Reshaping a minibinder against an OsmC family protein

The starting design is an 87-residue helical minibinder that lies against a mostly helical patch of its target, an OsmC family protein from an unclassified Mesosutterella. Every structure and outcome here is a computational model's view of the interface, not a lab result.

Target sequence: MEITAQYVGNKRVEARCGRTGTELVFDQPAPEGLGESMNPVEGLLSALCGCMLTTAAYAAGSLGLDPKGASAALTCEMADGPRIASITAVISMPAGCCPAEKRGVIEKMVASCPVSRALSPEIRRDVRFLWI

Starting binder: VSNYYLEAKSIRDLLDLAEKLEAEGDQDKFEDAAIDALYYMAWEGDYTEEEKEELAEILARAFGLDSVDEGYSLIDNMIKWLATFKQ

Here is the predicted structure of the unmutated complex.
């Protein structure tokens, strides 16, 4: 997997996926940047959202279920020596997609998704599921 | 995220650990070991058909699946998911 990136001025960075040619733009709030796109920390949280929900889709699919409409809300806390100190994730799953006894395996798989495993073990994690 | 995956030298270590935790009655740790074994088997890929069946059975017991076939499905779909990162 290859990502290339270029600093394009105004505190903005353009990143390109070598596989698909798709781009992300990392930005800063005005007046430092243009206030048009995510900053790098927000980009990291968005990637974690993507990994959790995709893992949920594979896990539910393994059980013959479709979690279409599932969503994630992630927040983080920054600490001294600037780092992500904690991540809180609220994963909303459609209750009708999954009987209660099958929820545990989905929840455990999602909480352990590949991006979660890449993050520092020093980051405190609080992953909560709402079946609505 | 549990540490069982990173401490294992093979899938056998994780399967043995899961069964030990089950026998001790620690359901939460049994579940964690089963999930770490799932990710390990799907990523590392060095397992026998007997080990795959054993993990499918462990997953079915740990999570109350309808059958061992759902355990196999979890393994096979995790292999597909993780294969997207093996470029």
């Amino acid at each position: 997997m290859e990502i290339t990136a270029q600093y394009v001025g105004n505190k903005r960075v353009e990143a390109r996926c070598g596989r698909t040619g798709t781009e992300l733009v990392f930005d800063q709030p005005a007046p430092e940047g243009l206030g048009e796109s995510m900053n790098p920390v927000e980009g990291l949280l968005s990637a974690l959202c993507g990994c959790m929900l995709t893992t949920a889709a594979y896990a539910a699919g393994s059980l013959g279920l479709d979690p279409k409409g599932a969503s994630a809300a992630l927040t983080c806390e920054m600490a001294d020596g600037p780092r992500i100190a904690s991540i809180t994730a609220v994963i909303s799953m459609p209750a009708g997609c999954c009987p209660a006894e099958k929820r545990g395996v989905i929840e455990k798989m999602v909480a352990s998704c590949p991006v979660s495993r890449a993050l520092s073990p020093e980051i405190r994690r609080d992953v909560r599921f709402l079946w609505i | 995220v549990s540490n069982y995956y990173l401490e294992a030298k093979s899938i056998r270590d994780l399967l043995d650990l899961a069964e030990k935790l089950e026998a001790e009655g620690d359901q939460d740790k049994f579940e964690d070991a089963a999930i770490d074994a799932l990710y390990y088997m799907a990523w590392e890929g060095d397992y026998t058909e007997e080990e795959k069946e054993e993990l499918a059975e462990i997953l079915a017991r740990a999570f109350g699946l309808d059958s061992v076939d759902e355990g196999y499905s979890l393994i096979d779909n995790m292999i597909k998911w993780l294969a997207t990162f093996k470029q």

On the binder's second helix, Asp28, Glu31 and Asp32 form salt bridges with target Lys108, Asp36 pairs with target Arg117, and Tyr39 hydrogen bonds to the target backbone. The third helix rests Phe63 near target Val105. Along the fourth, Leu74 meets target Ser62, Val105 and Met109, while Trp81 lies against target Thr54, Thr55 and Tyr58. Each mutant is made from, and compared with, the best design so far, called the parent.

Swap in Phe63→Ile, Leu65→Ala and Glu70→Arg, and predicted binding ends up far weaker. Ile63 loses the ring's contacts with target Gly104 and Lys108, and Ala65 makes no steady contact. Arg70 reverses a charge that suited target Lys102, which also loses its salt bridge to binder Asp66. Both packing and charge plausibly contribute.

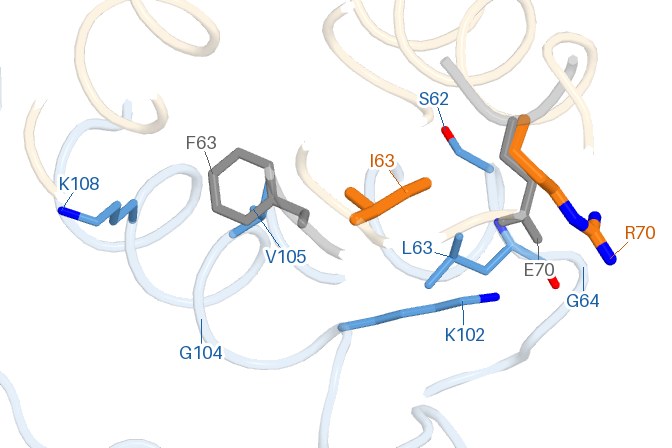
Phe63→Ile and Glu70→Arg near target Leu63, Lys102 and Val105, with old side chains gray, new ones orange and target residues blue. These views use one predicted model apiece and draw its polar contacts as dashes; a bond that most other predictions lack is treated as absent in the text.

The model says Tyr5→Gln, Asp66→Arg and Trp81→Val weaken the interface. Position 5 only grazes the target either way. Arg66 puts a positive charge beside target Lys102, where there was a salt bridge. The small Val81 still touches target Tyr58 but cannot reach Thr54 or Thr55, and has no side-chain group for hydrogen bonding.

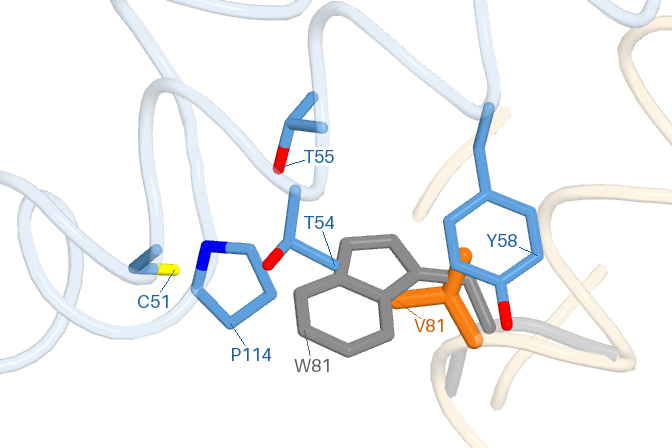
Trp81→Val beside target Thr54, Thr55 and Tyr58.

The Ile35→Val, Tyr39→Leu and Leu82→Tyr mutations compromise predicted affinity. Lacking a hydroxyl, Leu39 gives up the hydrogen bonds to the backbone of target Met109 and Ser112, and binder Asp36 loses its salt bridge. Val35 shifts from target Lys108 to Met109, and Tyr82 settles against target Pro114, apparently without making up the difference.

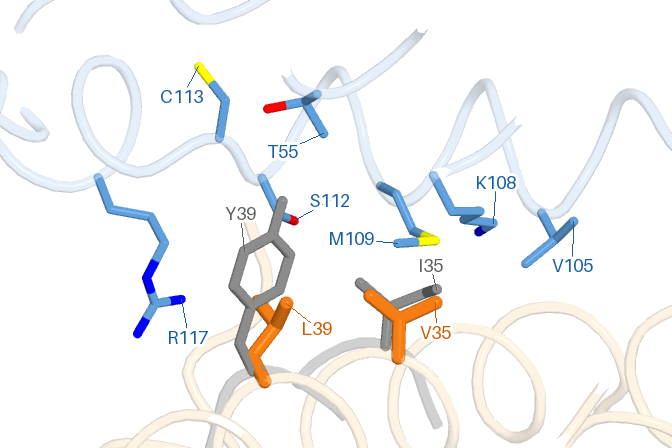
Tyr39→Leu and Ile35→Val among target Lys108, Met109, Ser112 and Arg117.

After Trp81→Tyr, Leu82→Met and Phe85→Ile, the binder is expected to bind tighter. Tyr81 keeps tryptophan's contacts, including the hydrogen bond to target Thr55, and also reaches target Pro114. Ile85 stays on that proline but leaves target Met1, while position 82 remains marginal. A single ring with a polar tip may fit this spot better, though the credit cannot be divided. This mutant becomes the parent.

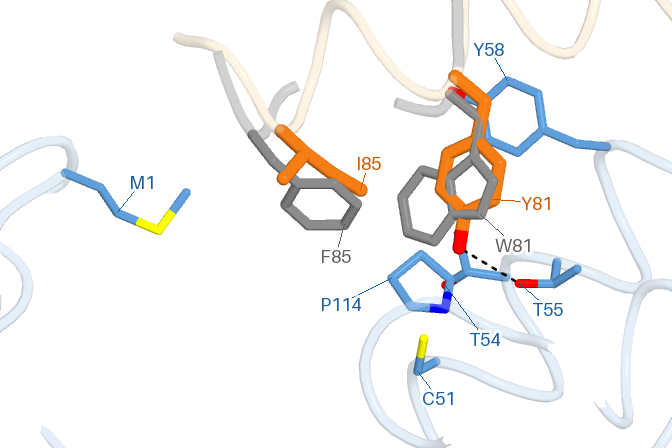
Trp81→Tyr and Phe85→Ile with target Met1, Thr55, Tyr58 and Pro114.

Carrying Phe30→Met, Leu38→Thr and Leu65→Met, the binder is predicted to bind much like the parent. Position 30 has no steady contact before or after. Thr38 nearly lets go of target Met109, while the longer Met65 now rests on target Val105. A small loss and a small gain may cancel, and the parent stays.

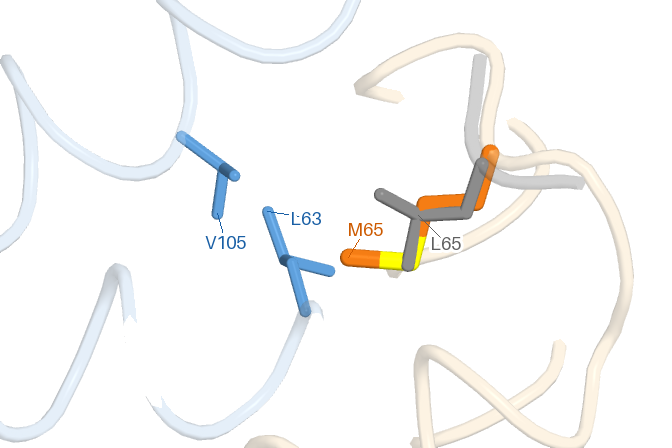
Leu65→Met next to target Leu63 and Val105.

The Ser73→Arg, Tyr81→Leu and Thr84→Val mutant is one to drop, with weaker modelled binding. Arg73 adds contact with target Ser62, and Val84 loses a glancing touch on target Tyr58. The likelier cost is Leu81, which holds only that tyrosine and loses the hydrogen bond to target Thr55. Hydrophobicity alone seems insufficient here.

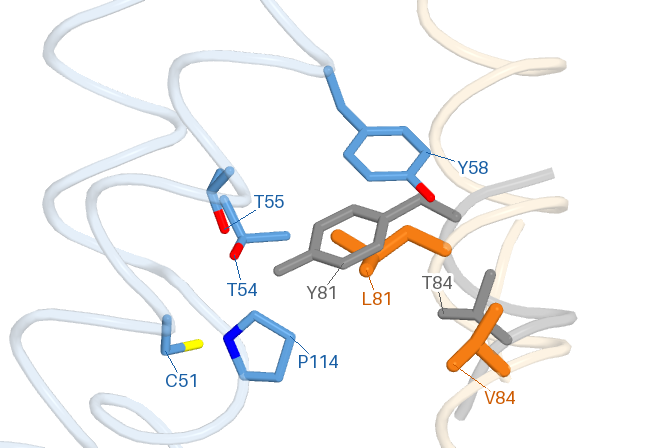
Tyr81→Leu and Thr84→Val near target Thr55, Tyr58 and Pro114.

Put in Asp28→Ser, Phe63→Leu and Leu74→Gln, and the design ends up a far weaker binder in the prediction. The model cannot place it reliably, so its new contacts are unknown. The mutations remove an acid paired with target Lys108, take a ring off target Val105, and put a polar amide where leucine met target Val105 and Met109. Any of these could matter.

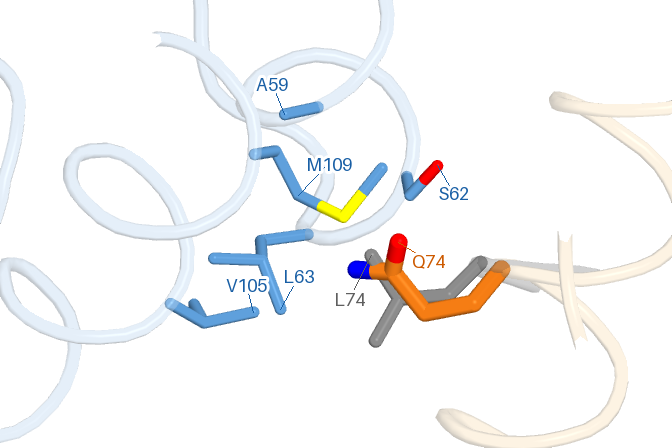
Leu74→Gln with target Ser62, Val105 and Met109.

According to the model, Glu31→Asp, Leu38→Met and Leu74→Met greatly weaken the interface. Asp31 and Met38 keep their predecessors' partners, but target Met109 loses contact with binder positions 74 and 35, and the hydrogen bond from binder Tyr39 moves to target Ser112. Such a large cost for conservative mutations suggests that exact shape matters around Met109.

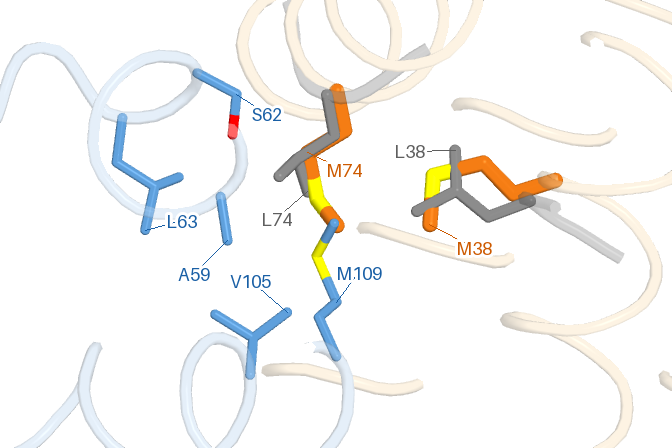
Leu74→Met and Leu38→Met around target Val105 and Met109.

Together, Asn3→Val, Phe63→Tyr and Met78→Phe sharply reduce computed affinity. Position 3 had little contact to lose, and Phe78 actually gains packing against target Tyr58, Ala59 and Met109. However, Tyr63 leaves target Gly104, binder Asp28 loses its salt bridge, and binder Tyr39 again trades target Met109 for Ser112. The added bulk may nudge the binder out of its seat.

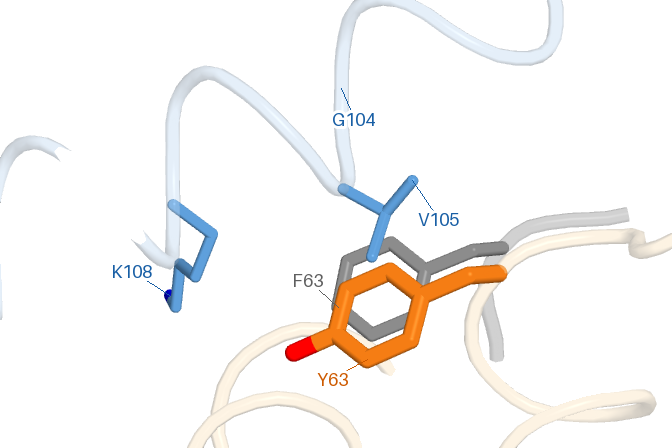
Phe63→Tyr beside target Gly104, Val105 and Lys108.

After Lys52→Glu, Tyr81→Trp and Ile85→Phe, the binder is expected to bind more loosely. Position 52 lies off the interface, and the other two return to their starting residues. Trp81 keeps the hydrogen bond to target Thr55 but loses Pro114, while Phe85 regains target Met1. This supports Tyr81 and Ile85 as a pair, although an effect of the charge reversal at 52 cannot be excluded.

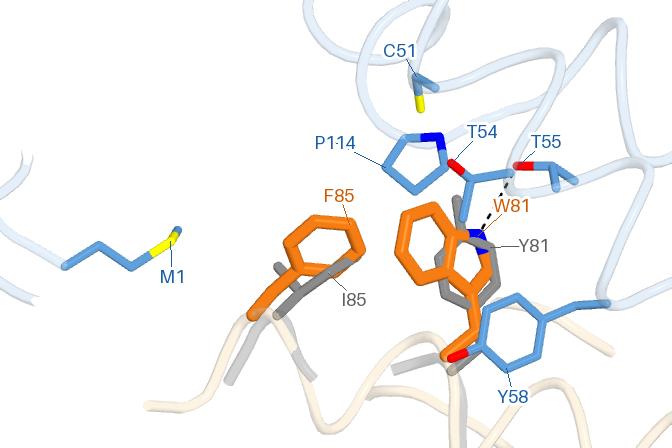
Tyr81→Trp and Ile85→Phe with target Met1, Thr55 and Pro114.

Carrying Asp32→Gln, Tyr39→Arg and Asn77→Phe, the binder is predicted to bind far worse than the parent. Neutral Gln32 forfeits its salt bridge to target Lys108. Arg39 loses tyrosine's backbone hydrogen bond and brings a positive charge up against target Arg117, probably an unfavorable pairing. Phe77 replaces hydrogen bonds to target Tyr58 and Ser62 with packing.

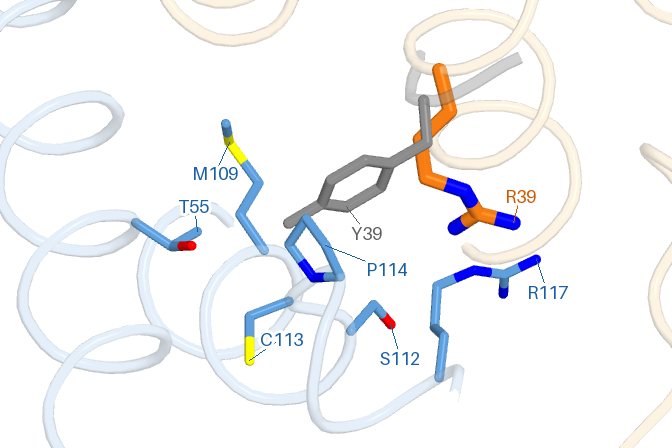
Tyr39→Arg near target Met109, Ser112, Pro114 and Arg117.

The Ser73→Asn, Asn77→Trp and Tyr81→Ser mutant is set aside, its modelled binding being far weaker. All three positions lose their hydrogen bonds to the target. Trp77 spreads over target Tyr58, Gly61 and Ser62, but Ser81 touches only target Tyr58. A hydroxyl at 81 seems of little use without the ring that carries it to target Thr55.

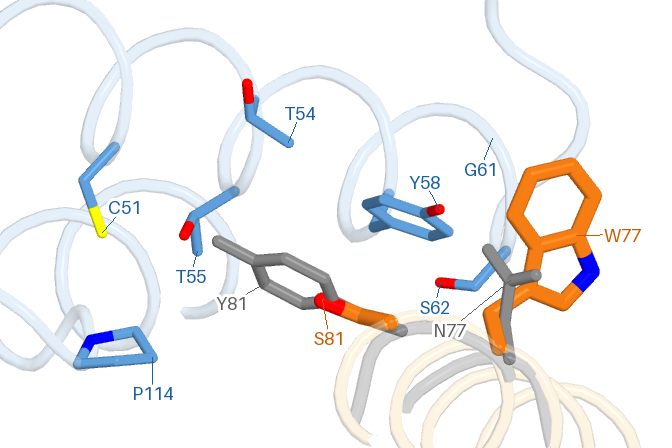
Tyr81→Ser and Asn77→Trp along target Thr55, Tyr58, Gly61 and Ser62.

Swap in Asn3→Lys, Glu31→Lys and Asp66→Asn, and predicted binding ends up weaker. Lys3 merely brushes target Pro121. Target Lys108 loses its salt bridges to binder positions 31 and 28, and Asn66 cannot keep the one to target Lys102. With the hydrophobic contacts largely unchanged, this points to the value of acids facing these lysines.

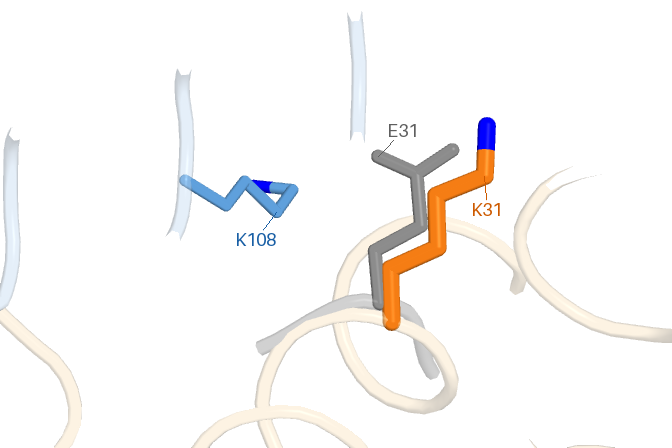
Glu31→Lys opposite target Lys108.

The model says Glu31→Ala, Tyr39→Leu and Leu65→Val weaken the interface severely. Val65 is as peripheral as the leucine was, but Ala31 loses the salt bridge to target Lys108. Leu39 again touches only target Arg117, giving up Ser112, Pro114 and the hydrogen bond to Met109. The second helix has probably lost anchors at both positions.

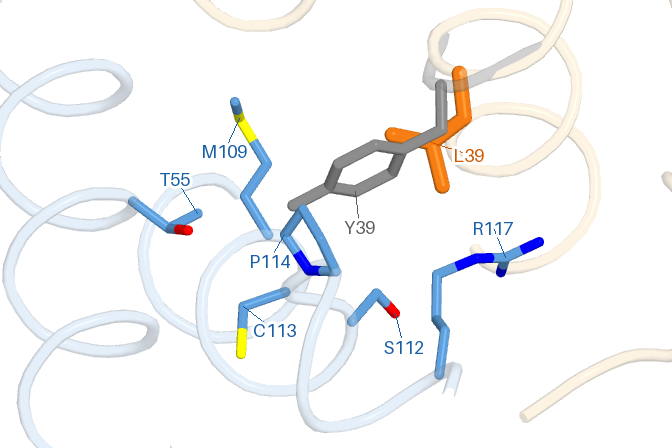
Tyr39→Leu with target Met109, Ser112, Pro114 and Arg117.

The Tyr40→Phe, Ala60→Lys and Asn77→Glu mutations boost predicted affinity. The contacts do not explain why: positions 40 and 60 have no steady hold on the target, and Glu77 simply leans on target Ser62, giving up asparagine's hydrogen bonds to that serine and the Tyr58 backbone. Glutamate generally favors helices more than asparagine does, so a steadier binder fold is one possibility. All three mutations pass into the new parent.

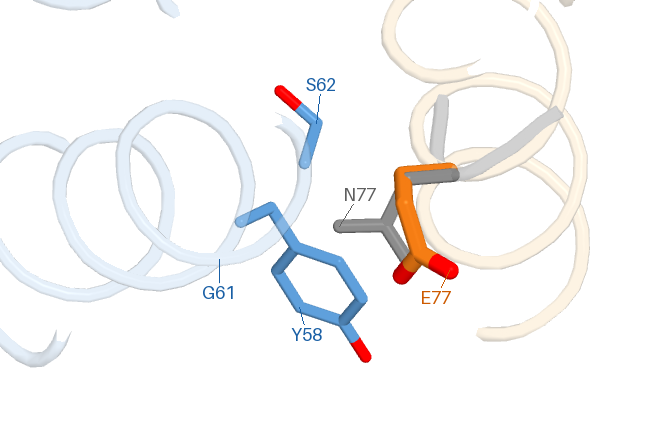
Asn77→Glu beside target Tyr58, Gly61 and Ser62.

After Asp36→Gln, Leu74→Ser and Tyr81→Val, the binder is expected to bind far more loosely. No trustworthy placement emerges, so only the parent's contacts offer clues. Those include Asp36's salt bridge to target Arg117, Leu74's packing around target Met109 and Tyr81's hydrogen bond to target Thr55. Disturbing them all at once may leave too little to position the binder.

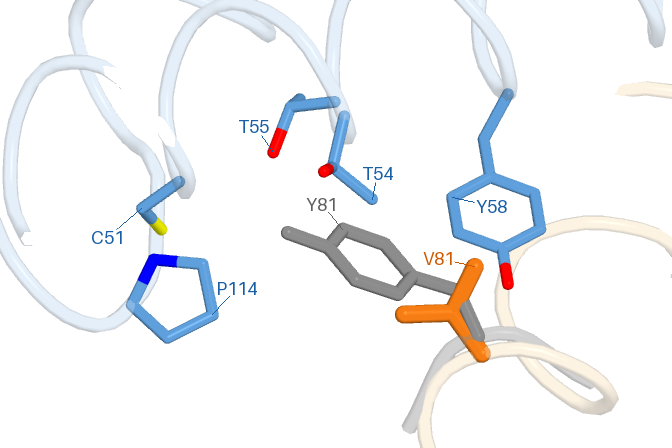
Tyr81→Val with target Thr54, Thr55, Tyr58 and Pro114.

Carrying Thr48→Ser, Glu77→Asn and Ile85→Phe, the binder is predicted to bind far worse than the parent. Position 48 is off the interface, Asn77 recovers its hydrogen bonds, and Phe85 regains target Met1. Target Arg117 now rests against binder Tyr5 instead of Tyr39. These contacts hardly explain so large a drop, but the result suggests that Glu77, Ile85 or both are useful.

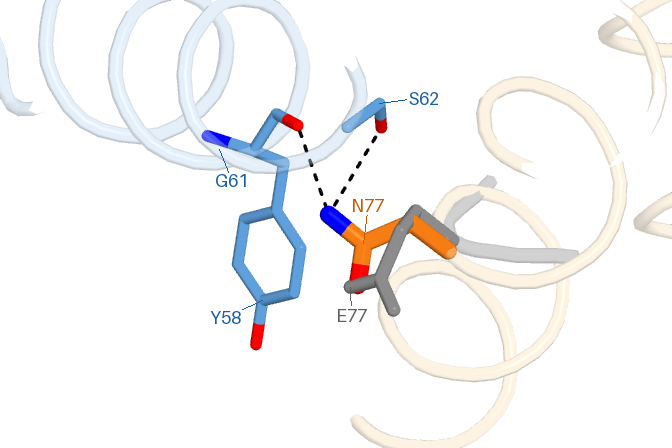
Glu77→Asn near target Tyr58, Gly61 and Ser62.

The best design overall carries Tyr40→Phe, Ala60→Lys, Asn77→Glu, Trp81→Tyr, Leu82→Met and Phe85→Ile. It is predicted to bind far better than the start, with a confidently modelled interface.

Final binder: VSNYYLEAKSIRDLLDLAEKLEAEGDQDKFEDAAIDALYFMAWEGDYTEEEKEELAEILKRAFGLDSVDEGYSLIDEMIKYMATIKQ

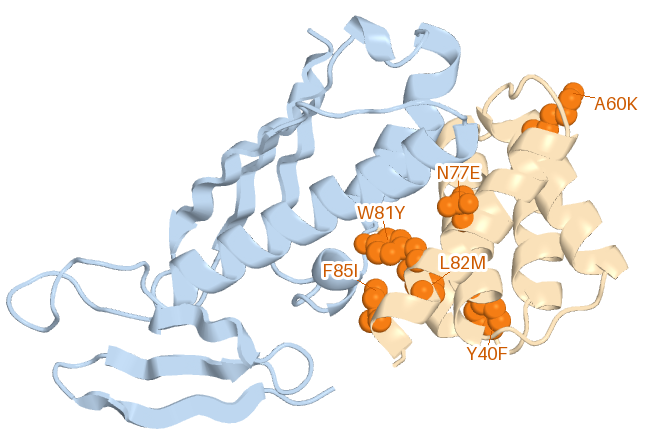
The final complex, with the target pale blue, the binder pale orange and side chains that differ from the start as orange spheres.

Against this target, the predictions favor acids facing its basic residues: binder Asp28, Glu31 and Asp32 for Lys108, Asp36 for Arg117, and Asp66 and Glu70 for Lys102. They also favor closely fitted hydrophobic side chains around target Val105 and Met109, supplied by binder Ile35, Leu38, Phe63 and Leu74. Every mutant altering 63 or 74 fares far worse, even with similar replacements, while 38 and 65 appear more forgiving.

Two positions seem to want a ring with a hydrogen-bonding tip. Binder Tyr39 reaches the backbone of target Met109, binder Tyr81 reaches target Thr55, and both join binder Ile85 against target Pro114. Glutamate at 77 belongs to the best combination, for uncertain reasons.

Because the mutations come in groups, these preferences are inferences. The predictions argue against neutralizing the acids, placing positive charges beside the target's lysines or Arg117, and replacing either tyrosine with a nonaromatic residue. They also caution against judging by contacts alone, since mutants with extra packing at 77 or 78, or restored hydrogen bonds at 77, still come out behind.